# Fitting a helical minibinder to a DUF4367 protein

A surface that mixes aromatic rings with charged groups sets a binder two tasks: to shield the rings from water, and to leave no charge buried without a partner. The target here, a DUF4367 domain-containing protein from Micromonospora, poses this problem for a 65-residue minibinder. All structures and effects on binding described here come from a structure prediction model, not from laboratory experiments.

Target sequence: MPSPLPSQRPASLDEAQRHVRFPIRVPAALGAPEQVLVADPDGTGTYRVATLLYRGGALRLDAFDGRLDPVFHKQIGGPGVEWVTVDGDFAVWIGGPHELAYVDRAGVERVETARLAAATLIWEDAGVSYRLEGHLTRDAAVRIAASLG

Starting binder sequence: SEEEEYLRRADELLETDPLAALIYYIYAYYYPGGMSSREALRALNDRLREKGFKDFDDLLERIRQ

Folding the sequences together gives this model.
């Protein structure tokens, strides 16, 4: 199933860590991932995204080097969206199926059409943006996010 | 500045549309890139206290109502 991110390929955790310029953090609440993916590098050759997969791929944690584009926040500012915190950082919770929108490398807004996104928590910590998606309650998502420690 | 305009808009909306106010505060404090998420939240808390809110959680409660 295509991701809203560039093409991703399997890697070991150690290999993924060698590619990205930020520490890949594993949530203590989930433990070792079943699979790790690394997105293809951006136009400058920089690897910016690592993904941890759990529960046969039904639960995913994407880590992005840098800040999420404000378009993500605007698109999820409507009904069914909640703002919360994770250990003193802003977070946005989207509690059910929703269209996933993003801004591609050319600056064009796109809507992912391959699937609806499941419930998602989005936050930023220490220059890394995180997206946790899966069949989760808000409280469970926040606990997982806080366990990145 | 653009950031000052966002703050002015947020202040104006705070009582009538607190969700819109929150979005403008985030655009003012966080998205210029000079503050971490944590620093921006601290700045927002300070601003909200000036406006008579207890903190960010108080604003979130208003948004949920």

Each variant alters the working design, meaning the best binder so far, and is compared with it.

## L41P

Binder L41, in helix 3, rests against target G88 and F90. What happens when proline takes its place?

Result: Predicted affinity is much lower, and no reliable binding pose emerges. Proline lacks the backbone NH that a helix uses for hydrogen bonding, so it probably distorts helix 3 while also removing leucine's packing.

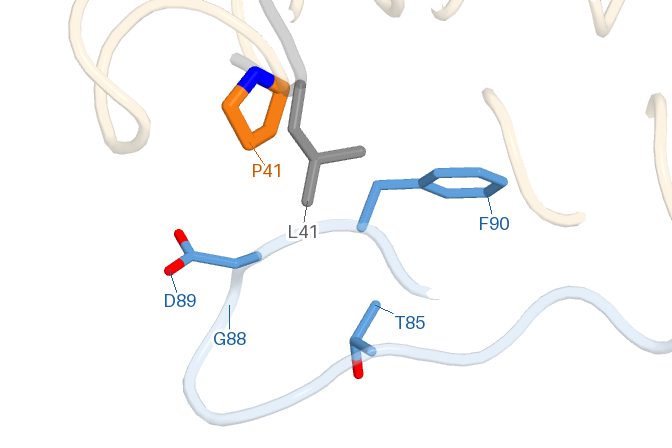
L41P near target T85, G88, D89 and F90, with the old side chain gray, the new one orange and target residues blue. Throughout, dashed lines are the polar contacts of just the one model drawn; the discussion ignores those that don't recur across predictions.

## L41F

Can phenylalanine, another hydrophobic residue, stand in for binder L41 against target G88 and F90?

Result: Predicted affinity is again far lower, and the binder's placement is uncertain. The rigid ring may be too bulky here, which suggests that shape matters as well as hydrophobicity.

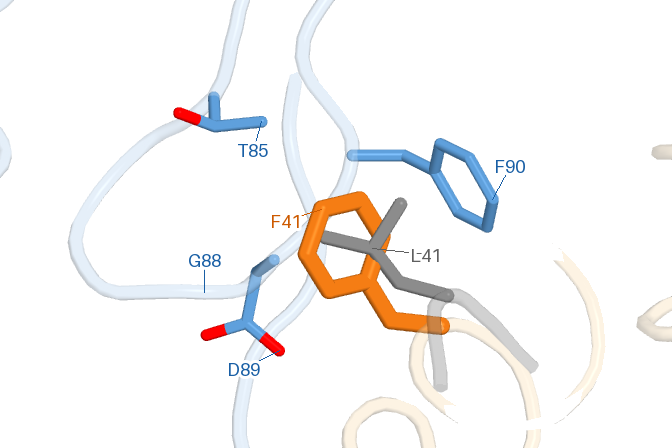
L41F, overlaid on the earlier design's pose, beside target G88, D89 and F90.

## Y30R

Binder Y30, in helix 2, lies against target R67 and E124, with a backbone hydrogen bond to R67 and a hydrogen bond to E124. How does arginine fare there?

Result: The variant has much lower predicted affinity and no dependable pose. Arginine could in principle pair with target E124, but it probably suffers from losing the ring and bringing positive charge near target R67.

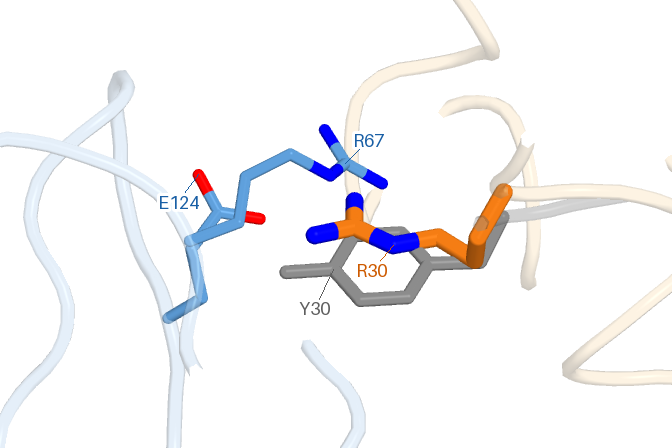
Y30R, overlaid on the earlier design's pose, with target R67 and E124.

## L19Y + Y27R

In binder helix 2, L19 only grazes target G77 and W83, while Y27 has no lasting contact with the target. What follows from tyrosine at 19 and arginine at 27?

Result: Predicted affinity is about the same, and the starting sequence remains the working design. Binder Y19 brushes target I76 and W83, and R27 finds no regular partner. Both positions seem peripheral.

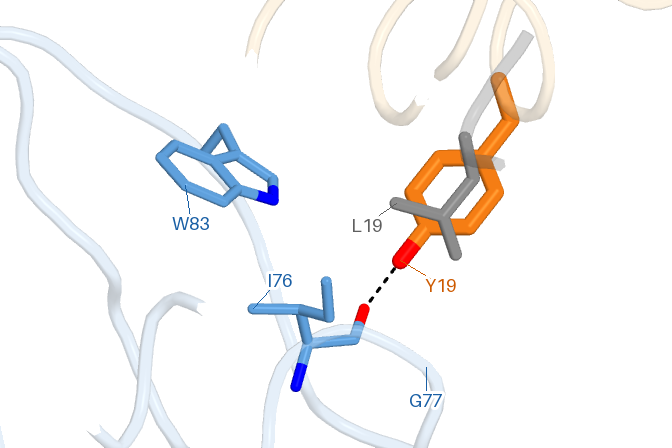
L19Y with target I76, G77 and W83.

## L22M + Y30E

Binder L22, in helix 2, leans on target W83, and binder Y30 meets target R67 and E124. What if they become methionine and glutamate?

Result: The pair gives far lower predicted affinity, with no trustworthy pose. Neither change is isolated. Still, both charges tried at binder position 30 accompany a large loss, consistent with a need for the aromatic ring.

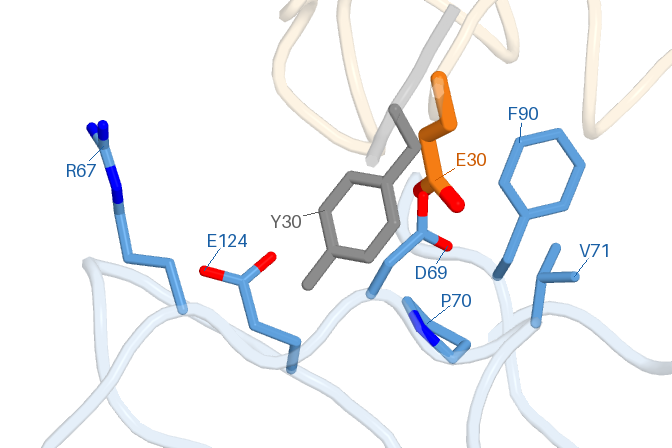
Y30E among target residues including R67, F90 and E124.

## S37Y

Binder S37, in helix 3, nestles against target D89 and E124, hydrogen bonding to D89 and the backbone of target F90. Tyrosine also carries a hydroxyl, so how does it compare?

Result: With tyrosine, predicted affinity is much lower and the binding arrangement is unresolved. Serine's hydroxyl sits close to its own backbone and allows a tight approach, which a large ring probably prevents.

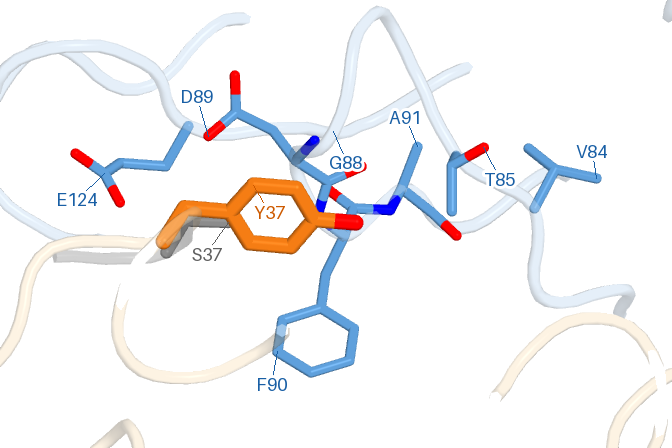
S37Y, overlaid on the earlier design's pose, near target D89, F90 and E124.

## S36L + L41F

Binder S36, in a loop, lightly touches target E124, while binder L41 covers target G88 and F90. What do leucine at 36 and phenylalanine at 41 do together?

Result: Predicted affinity is far lower, and no convincing pose is found. L41F alone behaves likewise, so it could account for the loss. The separate effect of S36L is unknown.

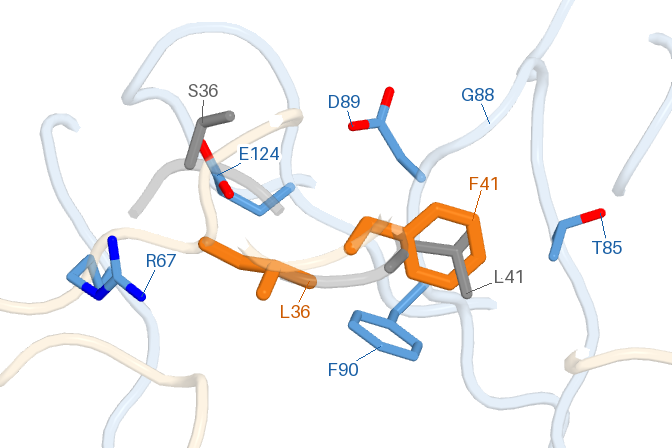
S36L + L41F, overlaid on the earlier design's pose, with target G88, F90 and E124.

## R38K + R64K

Binder R38, in helix 3, makes a salt bridge and a backbone hydrogen bond with target D89, and bonds to the backbone of target D87. Binder R64, in helix 4, sits near the like charge of target R138. What happens when both become lysine?

Result: Predicted affinity is higher, and this becomes the working design. Binder K38 gives up the D87 bond, keeps its links to D89, packs against it, and adds a salt bridge to target D125. Binder K64 remains near R138. Bridging both aspartates is a plausible benefit, though this variant alone cannot assign credit.

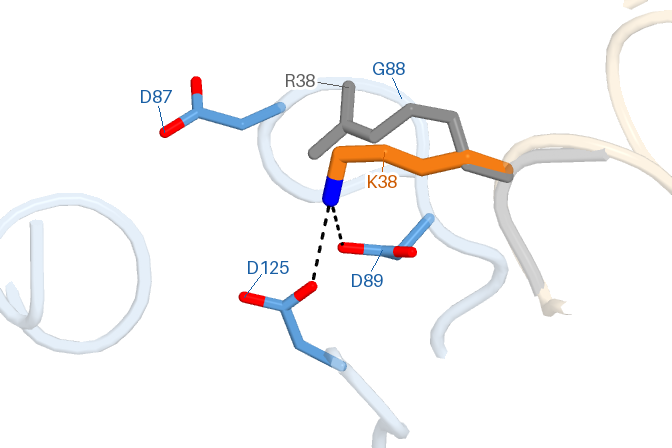
R38K with target D87, G88, D89 and D125.

## K64R

Binder K64 lies close to the positive charge of target R138. What does a return to arginine do, with binder K38 retained?

Result: The reversal brings higher predicted affinity and is carried forward. The like charges remain close, so the contacts do not explain the gain. The working design now differs from the start only by R38K, which isolates that change as favorable.

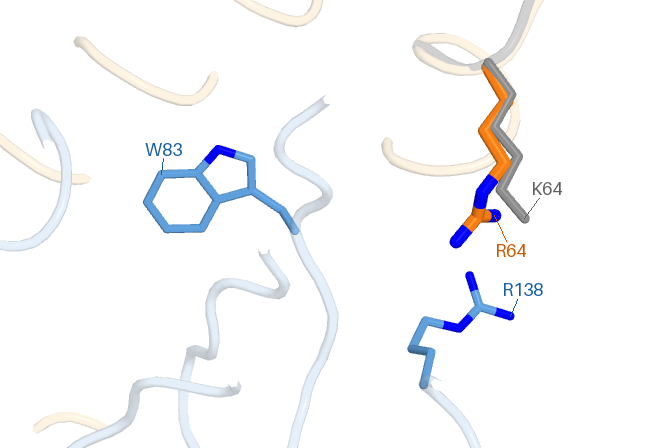
K64R with target W83 and R138.

## G33D

Binder G33, in a loop, makes glancing contact with target R67. What is the effect of a negatively charged aspartate here?

Result: Predicted affinity is lower, so glycine stays. Binder D33 forms no persistent target contact, and binder Y30 loses its packing on target L68 and its hydrogen bond to that backbone. The loop may need a conformation that glycine adopts more easily.

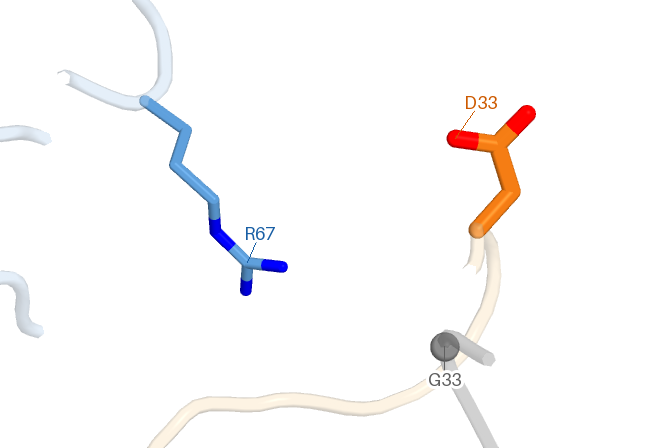
G33D beside target R67.

## N45S

Binder N45, in helix 3, has no consistent contact with the target. Does shortening it to serine matter?

Result: It does, with much lower predicted affinity. Binder S45 is no more engaged with the target. Binder Y30 trades its contacts with target L68 for packing on target F90, and binder R64 gains a hydrogen bond to the backbone of target W83. These shifts do not clearly explain the loss, and an effect on the binder's own fold is possible.

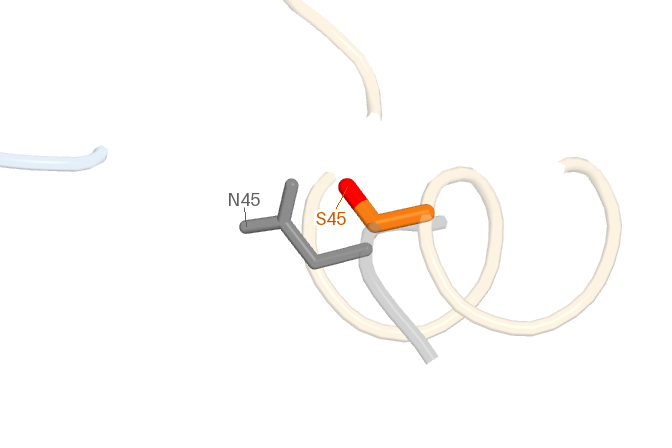
N45S, with no target residue near enough to be drawn.

## L41V

Binder L41 sits on target G88 and F90. How does the smaller valine perform?

Result: Valine gives lower predicted affinity and is not kept. It touches target D89 and F90. Binder Y30 and A40 gain contact with F90, and binder S37 with target E124, while Y30 lets go of target L68. Valine's shorter reach and weaker preference for helices may both contribute.

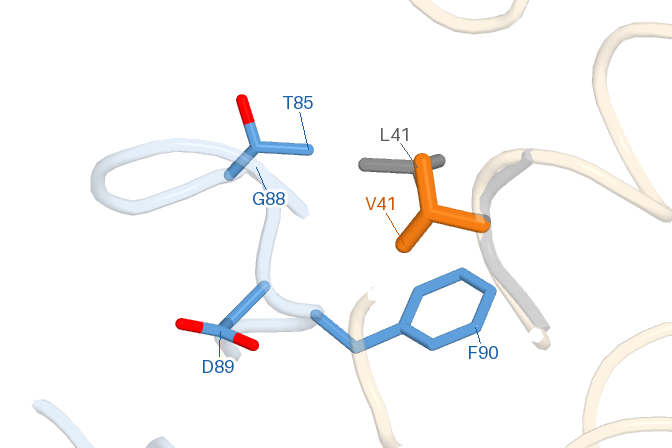
L41V with target T85, G88, D89 and F90.

## Y31F + L44A

Binder Y31, in helix 2, contacts target P70 and H73 and hydrogen bonds to H73. Binder L44, in helix 3, touches target F90. What comes of removing the hydroxyl at 31 and trimming 44 to alanine?

Result: Predicted affinity is essentially unchanged, and the working design stands. Binder F31 retains only P70, and A44 has no sustained contact. Binder L41 and F56 also leave F90, but binder I23, Y27 and Y30 pick up target W83, H73 and F90, respectively. The new packing may offset what is lost.

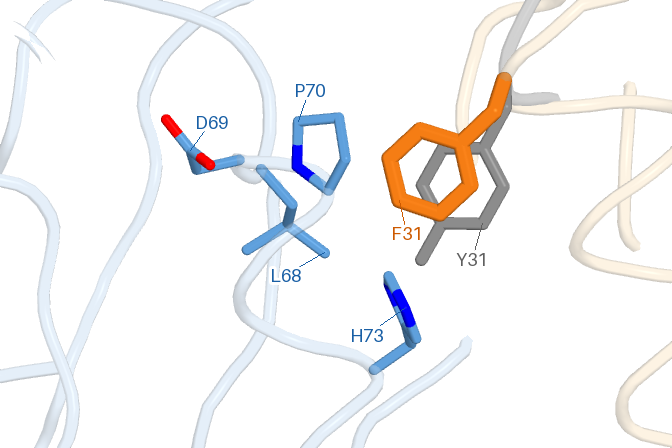
Y31F with target L68, D69, P70 and H73.

## L22H

Binder L22 presses against the indole ring of target W83. How does histidine, which is both aromatic and polar, compare?

Result: Predicted affinity is higher, and H22 joins the working design. It still contacts W83. Binder Y30 gains target W83 and F90 while leaving L68, binder S37 gains target E124, and binder Y31 loses target P70. Contact between rings, or the repacking around Y30, may explain the improvement. Losing target L68 is evidently not always costly.

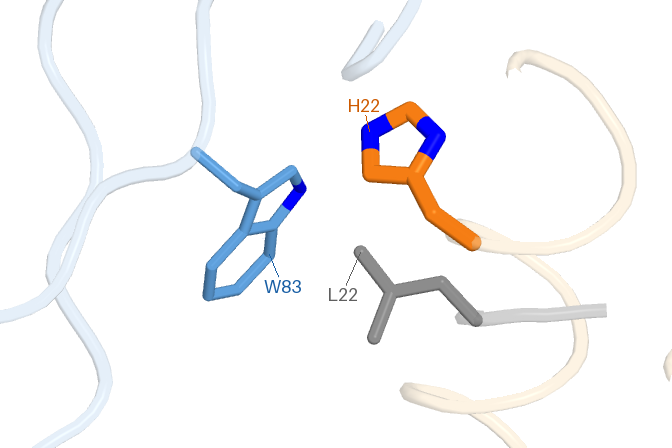
L22H beside target W83.

## Y31F + L41V

In the working design, binder Y31 now touches target D69, and binder L41 spans target T85, G88, D89 and F90. What do phenylalanine at 31 and valine at 41 do in this setting?

Result: Together they give far lower predicted affinity, and neither is kept. Binder F31 moves to target I76 and W83. Binder V41 and D57 both lack the former packing on T85, although binder A40 gains F90. Uncovering T85 may matter, but this pair cannot separate the two changes.

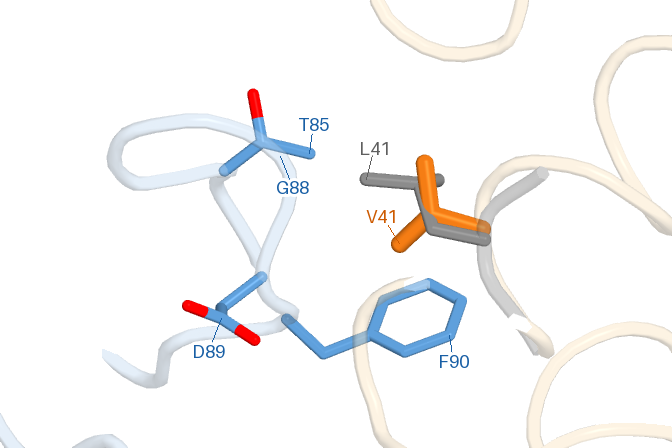
L41V amid target T85, G88, D89 and F90.

## L41V with H22 in place

Binder L41 reaches across target T85, G88, D89 and F90. What happens if it becomes valine while binder Y31 is left alone?

Result: Predicted affinity is much lower, so leucine stays. Binder V41 again misses T85, binder A40 gains F90, and binder Y31 loses target D69. Valine thus causes a large predicted loss without Y31F. It fares poorly with either L22 or H22 in the binder, probably because leucine better suits both the helix and this surface.

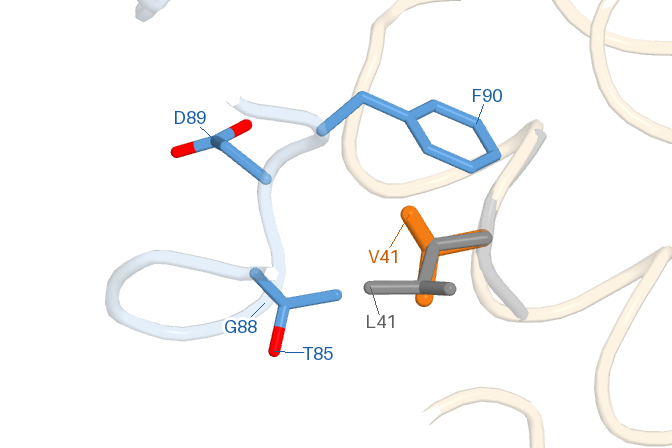
L41V next to target T85, G88, D89 and F90.

## What this target wants from a binder

The best design overall carries L22H + R38K. Its predicted affinity is far higher than that of the start, and its interface is modelled with confidence.

Final binder sequence: SEEEEYLRRADELLETDPLAAHIYYIYAYYYPGGMSSKEALRALNDRLREKGFKDFDDLLERIRQ

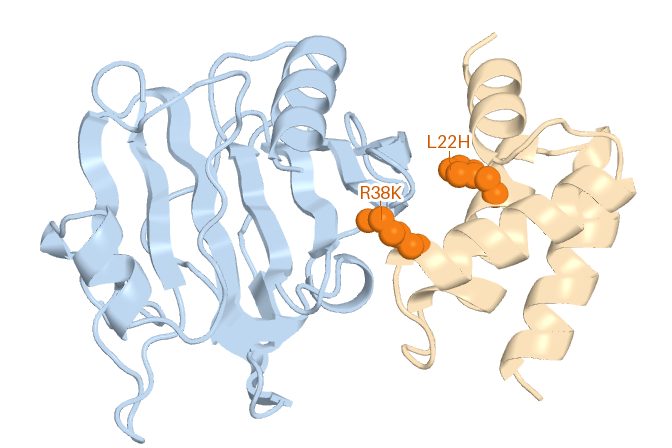
The final complex, with the target pale blue, the binder pale orange and the side chains of L22H + R38K as orange spheres.

The predictions favor covering target W83 and F90 with rings and aliphatic side chains. Binder H22 and L60 meet W83, binder L41, L44 and F56 meet F90, and binder I26 and Y30 touch both. Histidine is preferred to leucine at 22, tyrosine is favored at 30, where it also contacts target R67 and E124, and leucine outperforms every alternative tried at 41.

Around target D89, the predictions favor a small hydrogen-bonding serine at binder position 37 and a lysine at 38 that also reaches target D125. At binder position 64, arginine is preferred to lysine. In the final model it pairs with target E82 and bonds to the backbone of target W83, despite the nearby target R138.

In the binder, the predictions argue against proline, phenylalanine or valine at 41, bulk at 37, aspartate at 33, and arginine or probably glutamate at 30. They also favor keeping N45, a reminder that a residue can matter without steadily touching the target.